# Reading a minibinder interface on an E. coli SEL1-like repeat protein

The target is a SEL1-like repeat protein from Escherichia coli, possibly a single domain of it: MKSLNGAGREKASRACYFIGSQYLSGHGVTQNNDLAVAWFYLAAKLGLPEAIEYISGIEKQFSAEMLKPARIEANRINAKHYLVQIPFPELLAESEAEVVVKGAK

The starting design is an 88-residue helical minibinder: SIEEAAKGLSPRERRFFRLLLRILKKFERNLEEAHSEGEIELIKIIAEELLERLRERAKTPKERELVREFKKEIKRLAREAKREMRAA

Co-folded model of the target and the binder:
Amino acid sequence: MKSLNGAGREKASRACYFIGSQYLSGHGVTQNNDLAVAWFYLAAKLGLPEAIEYISGIEKQFSAEMLKPARIEANRINAKHYLVQIPFPELLAESEAEVVVKGAK
Amino acid sequence: SIEEAAKGLSPRERRFFRLLLRILKKFERNLEEAHSEGEIELIKIIAEELLERLRERAKTPKERELVREFKKEIKRLAREAKREMRAA
């Protein structure tokens, strides 16, 4: 597991779904459909059944080209927050080996 | 407090402490850029998971104490960020 273990993955998927719902409704943020779908994509990639179903429906309704902005945002958010494929082993292995903590400030 | 827990660290414990600081600094940076309370909660979940992974590798009581203090600080900063967001 590179990013999150089972319990952490479940919590993160629900948080992503909640964030997507906020953007969909404009609750607490300026309403934004592309960001809403981006967060639902991430919840789905993390395994949340409700998000998987939502994304399946959206993909039947909209073309890949129309969904491209949302996928771009999902990739950006994923990279920022390390939601999927975060390389934890390097960080933890260095605490045991020897080693210089690179990039720590 | 983190400051109190960080006193008298061995070289190994100082390296462990620096990894914890890296997690905290990234958490603080992400917190400054958060756009919603939901995002703050997500940022906290990620930081807590990283801290737990380091706790599993802790070898000394001091290292475990450091993890506990960092978890407390993560929770405090998240609560403060949510409060500030509601006030804005």
């Amino acid at each position: 597991m590179k990013s999150l273990n089972g319990a952490g993955r479940e919590k993160a998927s629900r948080a992503c779904y909640f964030i997507g719902s906020q953007y969909l409704s404009g609750h607490g943020v300026t309403q934004n459909n592309d960001l809403a779908v981006a967060w639902f994509y991430l919840a789905a990639k993390l395994g949340l059944p409700e998000a998987i179903e939502y994304i399946s429906g959206i993909e039947k309704q909209f073309s890949a080209e129309m969904l491209k902005p949302a996928r771009i945002e999902a990739n950006r958010i994923n990279a920022k927050h390390y939601l999927v494929q975060i390389p934890f082993p390097e960080l933890l292995a260095e605490s045991e080996a020897e080693v210089v903590v690179k990039g720590a400030k | 407090s983190i400051e109190e827990a960080a006193k008298g660290l061995s070289p190994r414990e100082r390296r462990f402490f620096r990894l914890l600081l890296r997690i905290l600094k990234k958490f603080e940076r992400n917190l400054e850029e958060a756009h919603s309370e939901g995002e703050i909660e997500l940022i906290k979940i990620i930081a807590e998971e990283l801290l737990e992974r380091l706790r599993e590798r802790a070898k000394t009581p001091k290292e475990r104490e450091l993890v506990r203090e960092f978890k407390k600080e993560i929770k405090r900063l998240a609560r403060e960020a949510k409060r500030e967001m509601r006030a804005a």

The binder's third helix lies across a largely hydrophobic patch formed by target A12, A15, C16, I19, W39 and L83, and also meets L4, N5 and a stretch from F88 to E96. Its second helix sits beside target K80, H81 and Y82.

All structures and outcomes here come from computational prediction, and none has been checked by experiment. Each variant is built on and compared with the reference, the best design up to that point. Substitutions always belong to the binder.

## 1. What does a larger side chain do at position 50?

L50W replaces a third-helix leucine that rests against target F88. The modelled interface improves greatly, and this variant becomes the reference. The binder shifts: W50 lies against target M1, while binder L54 and R57 let go of target L92. The broad indole ring may favor a placement against the target's N-terminus.

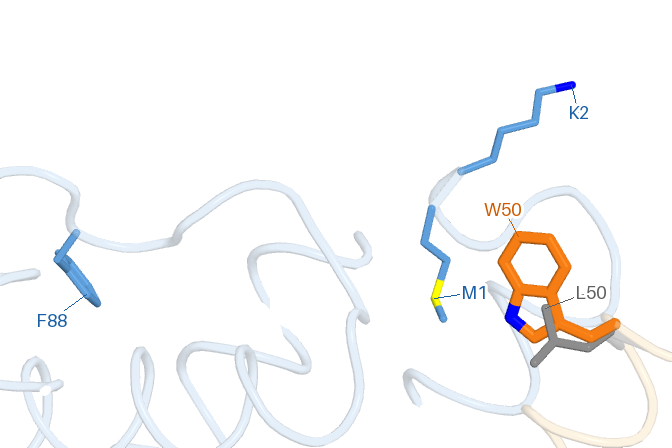
L50W with target M1, K2 and F88; the old side chain is gray, the new one orange and the target's residues blue. Here and below, any dashes link polar atoms that lie close in one sampled model; only those that persist from model to model count as bonds in the text.

## 2. How do valine at 39 and leucine at 46 fare?

E39V removes a third-helix glutamate that forms a salt bridge with target K80 and a hydrogen bond with H81. I46L reshapes a side chain touching target H81 and L83. The pair is computed to be strongly unfavorable. V39 meets target I19 and L46 adds L4, but binder I43 loses H81. The new hydrophobic contacts probably cannot replace the polar ones, though either substitution could contribute.

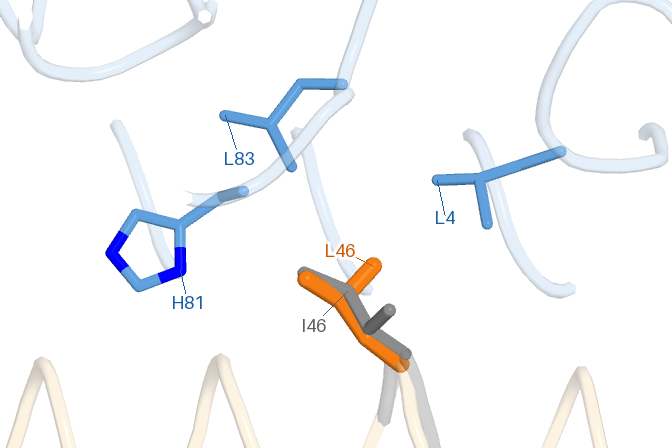
I46L with target L4, H81 and L83.

## 3. What happens when two charges are removed?

K26Q changes a second-helix lysine that only grazes target K80 and Y82, and E39G deletes the side chain bonded to K80 and H81. The calculation heavily disfavors the variant and finds no reliable placement for it. Losing the carboxylate while putting flexible glycine into a helix is a plausible cause, but K26Q is not tested separately.

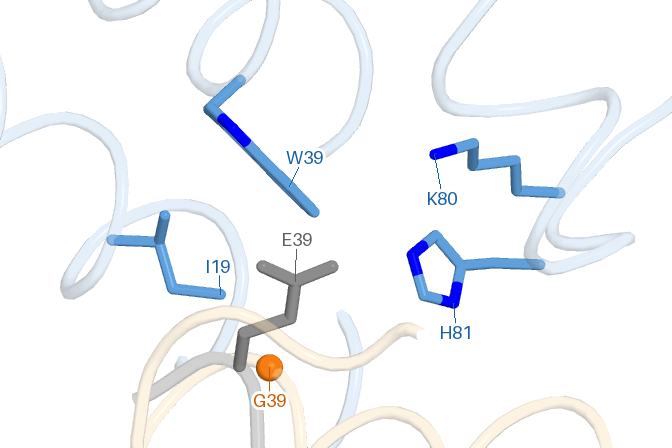
E39G with target I19, W39, K80 and H81.

## 4. Does the third helix suit aspartate at 45 and phenylalanine at 50?

I45D puts a charge where isoleucine touches target G8, K11 and A12, while W50F shrinks the ring lying on target M1. The modelled interface deteriorates sharply, leaving the binding arrangement uncertain. Aspartate may be costly to bury even near a lysine, and phenylalanine offers less surface than tryptophan. Their shares cannot be separated.

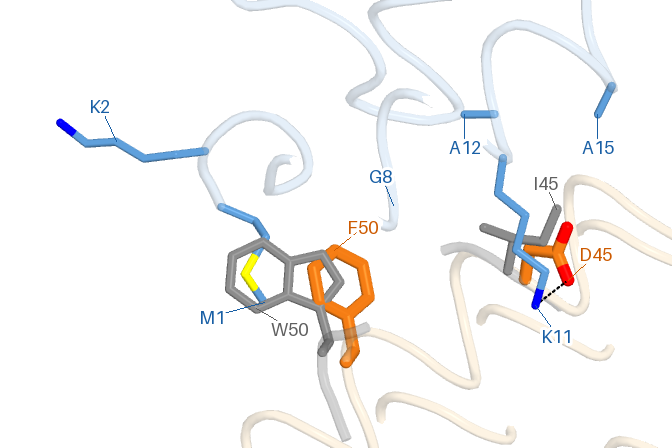
I45D and W50F with target M1, K2, G8, K11, A12 and A15.

## 5. What do shorter polar residues do beside the N-terminal loop?

E49D shortens a glutamate touching target L4, and R53Q replaces an arginine hydrogen-bonded to the backbone of target S3. The calculation favors the pair, and both carry forward. Q53 preserves the S3 bond. D49 keeps L4 and gains hydrogen bonds to target N5, including its backbone. The shorter carboxylate may be better positioned for this loop, although the gain belongs to the pair.

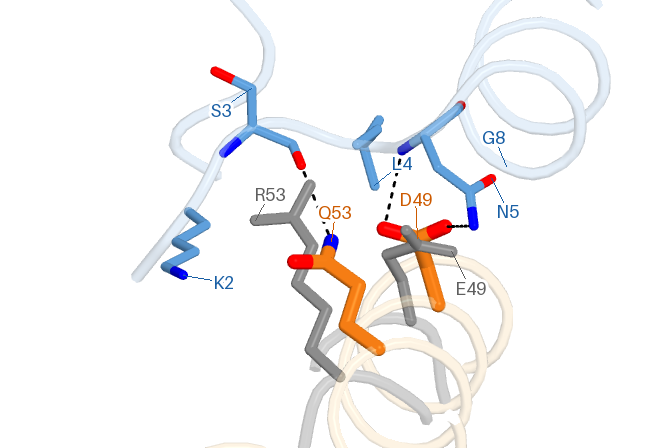
E49D and R53Q with target K2, S3, L4, N5 and G8.

## 6. What if position 38 grows while 46 shrinks?

G38A adds a methyl group where the third helix just brushes target F18, I19 and Q22. I46V trims the side chain against target H81 and L83. The modelled interface improves, giving a new reference.

A38 nestles against F18 and I19, and V46 now touches target L4 instead. Binder N30 gains a hydrogen bond to the target K80 backbone, and W50 reaches target Y82. Alanine may fill a gap and steady the helix, while valine may let it settle more comfortably.

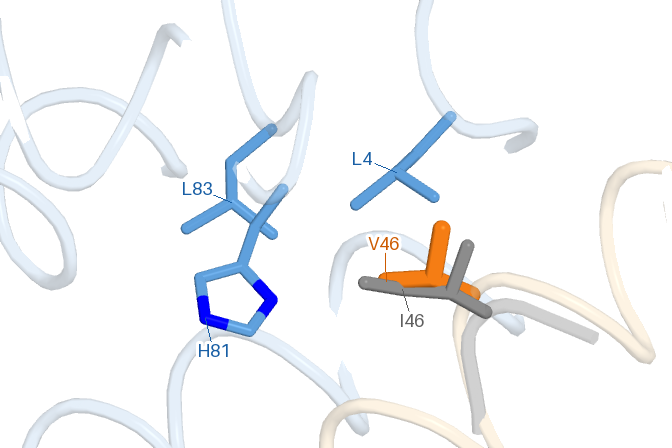
I46V with target L4, H81 and L83.

## 7. Does a residue away from the interface matter?

F27Q replaces a second-helix phenylalanine that has no persistent contact with the target. The substitution is computed to be favorable and joins the reference. Q27 makes no lasting contact either, but binder E39 gains target W39 while binder K26 loses a hydrogen bond to the K80 backbone. The effect is presumably indirect, and the contacts do not clearly explain it.

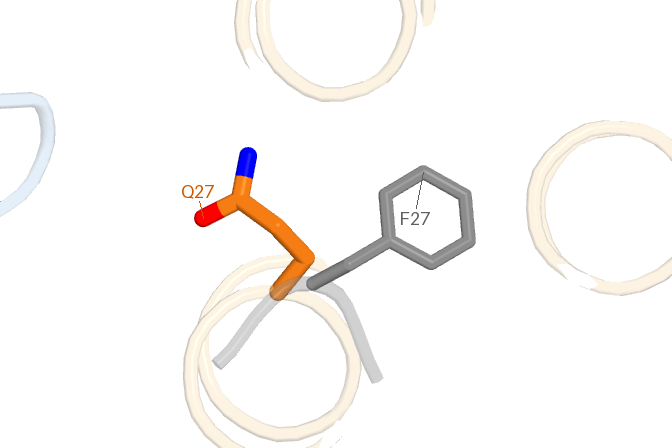
F27Q, with no target residue close enough to be drawn.

## 8. How does a charge fare at position 46?

V46E swaps the valine touching target L4 for glutamate. The modelled interface deteriorates markedly. E46 hydrogen-bonds to target H81 and touches L83, and binder L42 also gains H81. One hydrogen bond probably cannot repay the cost of stripping water from a carboxylate among leucines.

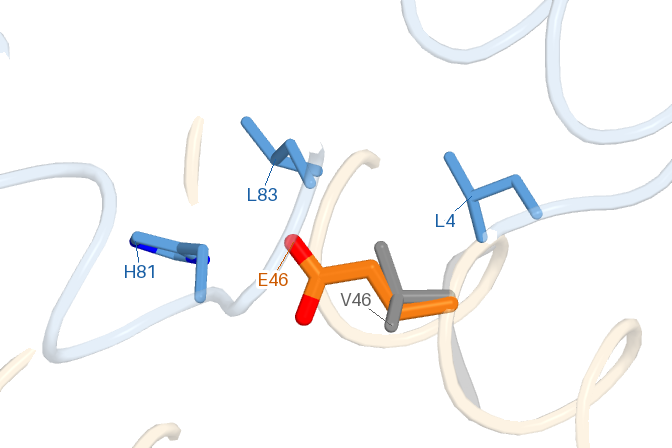
V46E with target L4, H81 and L83.

## 9. Does the length of the acid at 33 matter?

E33D shortens a second-helix glutamate that forms a salt bridge with target K80. The computed outcome is essentially unchanged, so the reference keeps E33. D33 hardly reaches K80, while binder Q53 picks up target N5. The bridge seems to contribute little, perhaps because water competes for both charges.

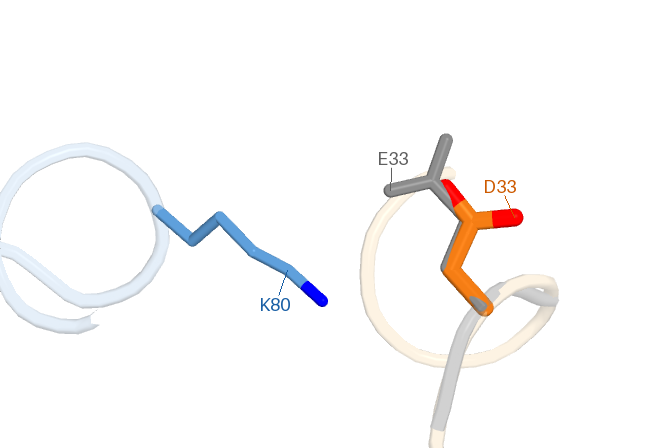
E33D with target K80.

## 10. What does valine do at position 42?

L42V shortens a leucine surrounded by target A12, A15, C16, I19, W39 and L83. This is computed to be highly unfavorable. V42 retains only A15, although binder I45 gains target G8. The likely explanation is that valine cannot reach into the hydrophobic pocket that leucine fills.

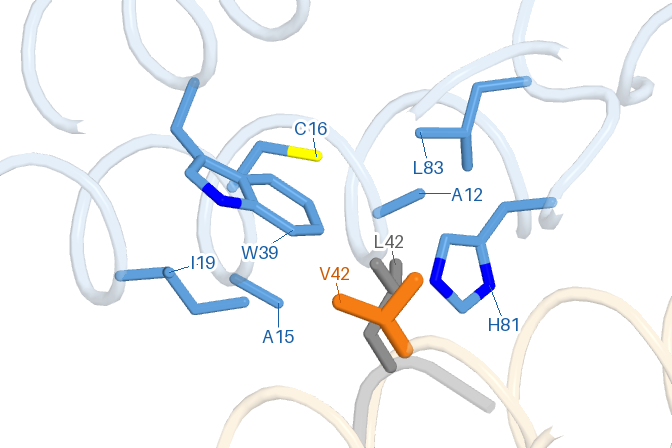
L42V with target A12, A15, C16, I19, W39, H81 and L83.

## 11. What follows from lengthening 49 and trimming 57?

D49E extends the aspartate that touches target L4 and G8 and hydrogen-bonds to the N5 backbone. R57A removes a third-helix arginine with no regular target partner. The calculation disfavors the variant. E49 keeps only L4, and A57 remains out of steady contact. The lost backbone bond is the more obvious suspect, though an indirect effect of R57A is possible.

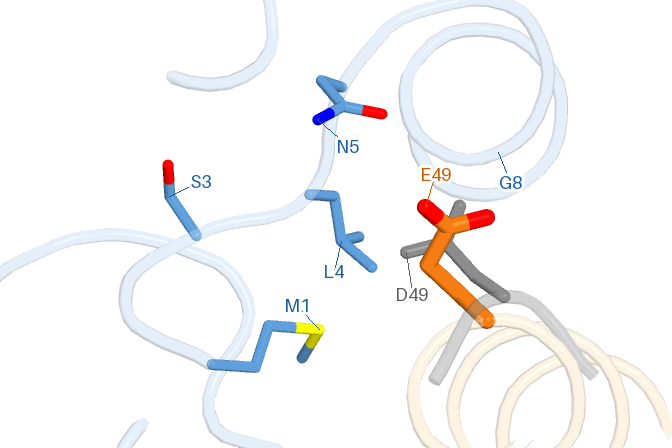
D49E with target M1, S3, L4, N5 and G8.

## 12. How does leucine compare with valine at 46?

V46L enlarges the side chain on target L4 while keeping it hydrophobic. The modelled interface deteriorates, even though L46 holds L4 and adds target H81 and L83. Extra contact need not mean a better fit: leucine may crowd this spot and keep the helix from seating well.

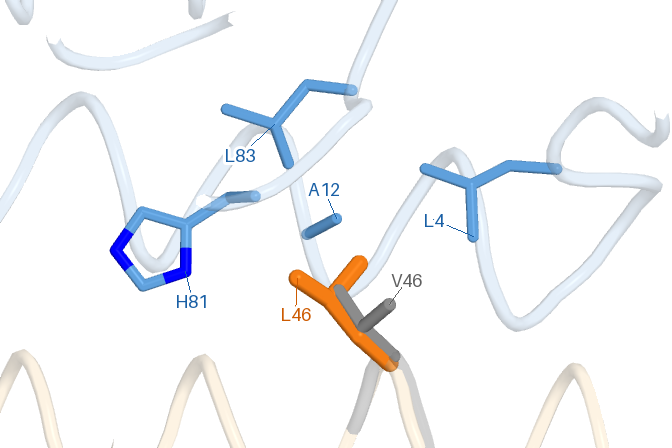
V46L with target L4, A12, H81 and L83.

## 13. What does methionine do at position 22?

R22M removes a charge from the second helix, at a residue with no consistent target contact. The calculation sees little difference, and the reference stands. M22 also stays clear of the target, which probably explains the neutral result.

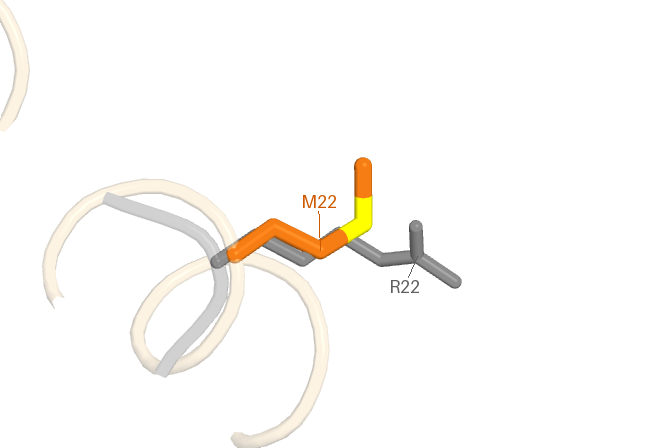
R22M, with no target residue close enough to be drawn.

## 14. How do longer side chains at 46 and 49 combine?

V46L enlarges the valine on target L4, and D49E lengthens the aspartate at target L4, G8 and N5. Together they are computed to be unfavorable. L46 again adds H81 and L83, while E49 keeps L4 and G8 but loses the N5 bond. Binder E39, L42 and I45 lose target W39, L83 and A12 respectively, suggesting looser seating along the helix. V46L is disfavored on its own, so this says little about D49E.

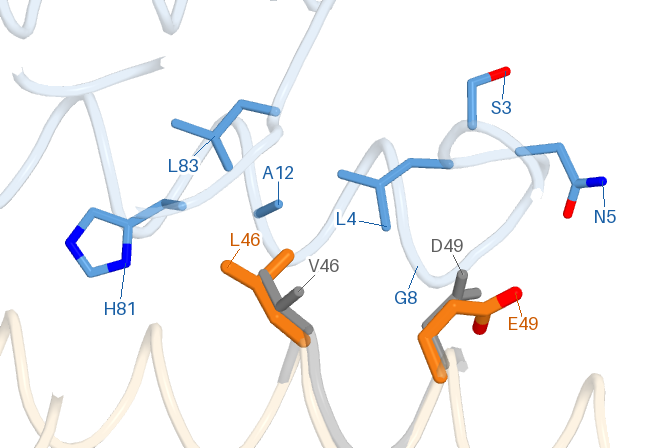
D49E and V46L with target S3, L4, N5, G8, A12, H81 and L83.

## 15. What if 43 becomes charged and 53 nonpolar?

I43K replaces an isoleucine against target H81. Q53M replaces the glutamine that touches target K2 and hydrogen-bonds to the S3 backbone. The variant is strongly disfavored by the calculation, with no dependable bound arrangement. Lysine brings positive charge toward the K80 and H81 region, and methionine cannot donate glutamine's hydrogen bond. Either could be responsible.

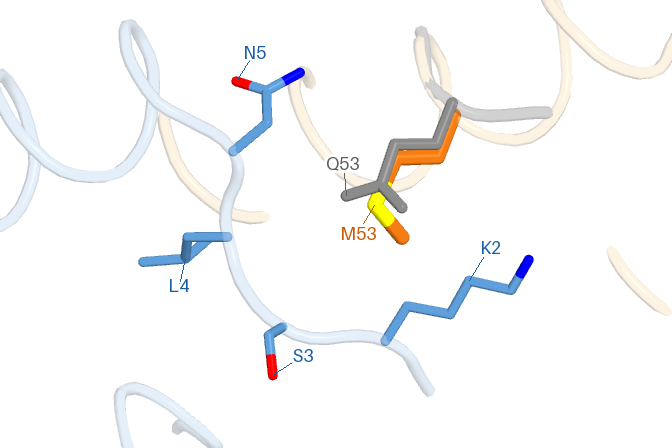
Q53M with target K2, S3, L4 and N5, the variant laid onto the earlier design's pose.

## 16. How does glutamate at 49 pair with glutamine at 57?

D49E again alters the residue at target L4, G8 and N5, this time with R57Q at a position lacking stable contacts. The modelled interface deteriorates. E49 holds only L4, Q57 finds no steady partner, and binder E39 loses target W39. Similar results with two different residues at 57 point toward D49E, though both variants also remove the arginine.

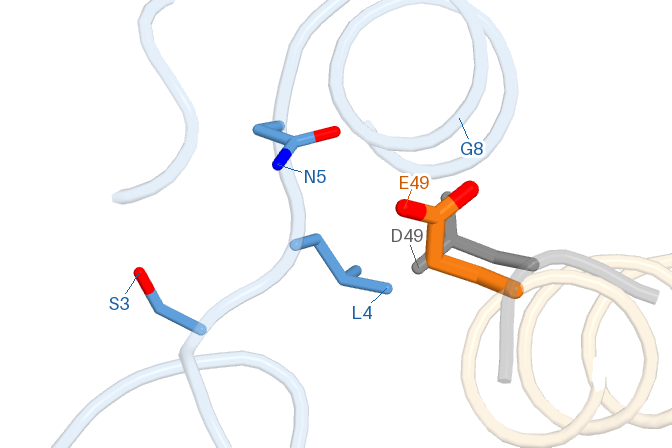
D49E with target S3, L4, N5 and G8.

## 17. What happens when 38 and 49 return to their starting residues?

A38G removes the methyl group on target F18 and I19, and D49E lengthens the acid bonded to the target N5 backbone. The combination is computed to be very unfavorable.

The binder shifts, with G38 only skimming I19 and Q22. E49 does hydrogen-bond to N5 here, and binder L19 and R22 reach the target's P89–E90 stretch. However, binder V46, W50 and Q53 lose their links to target L4, M1 and S3. The N5 bond evidently is not enough, and may help only while the neighboring contacts hold.

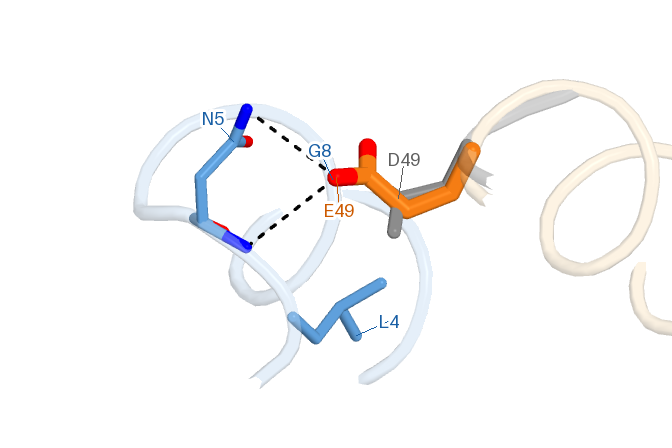
D49E with target L4, N5 and G8, the old binder laid onto the new pose.

## 18. How do smaller residues at 45 and 49 fare?

I45V trims the isoleucine on target K11 and A12, and D49A removes the carboxylate at target L4, G8 and N5. The modelled interface deteriorates substantially. V45 keeps only K11, and A49 scarcely reaches L4 and G8. Binder Q53 loses its S3 bond and E39 loses target W39. Reduced packing and a weaker hold on the loop may both contribute.

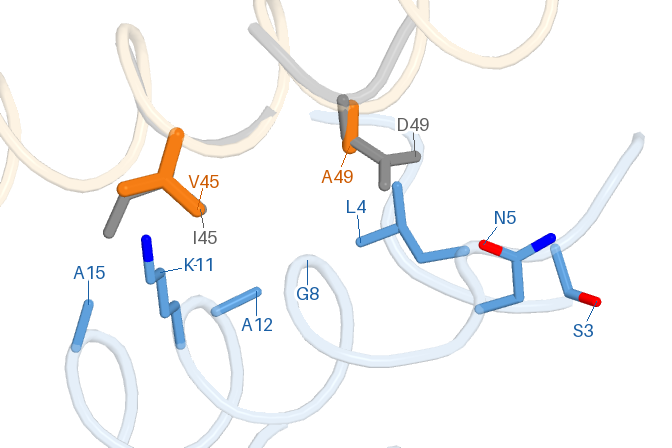
I45V and D49A with target S3, L4, N5, G8, K11, A12 and A15.

## What this target wants

The best design is variant 7, which carries F27Q, G38A, I46V, E49D, L50W and R53Q. Its interface is confidently predicted and is computed to be far more favorable than the starting one.

Its sequence is: SIEEAAKGLSPRERRFFRLLLRILKKQERNLEEAHSEAEIELIKIVAEDWLEQLRERAKTPKERELVREFKKEIKRLAREAKREMRAA

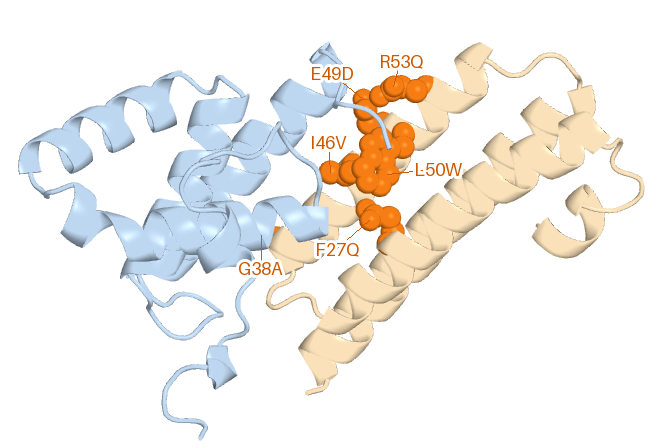
The whole final complex, with the target pale blue, the binder pale orange and the side chains that differ from the start as orange spheres.

The predictions favor a third helix that fills the hydrophobic pocket and holds the target's N-terminal loop. Single substitutions give the clearest evidence: leucine at 42 for the pocket between target A12, I19, W39 and L83, tryptophan at 50 against M1 and Y82, and compact valine at 46 beside L4.

Paired substitutions support, less directly, aspartate at 49 and glutamine at 53 for the backbone of target N5 and S3. They also support alanine at 38 against F18 and I19, glutamate at 39 for H81, and isoleucines at 43 and 45. On the second helix, glutamine is favored over phenylalanine at 27, while positions 22 and 33 tolerate the changes tried.

The calculations argue against shortening L42 and against leucine or a charge at 46. Variants with glycine at 38 or 39, a charge at 43 or 45, or a replacement for D49 are also disfavored, always alongside another substitution. Above all, avoid adding contacts at the expense of the predicted fit along the pocket and loop.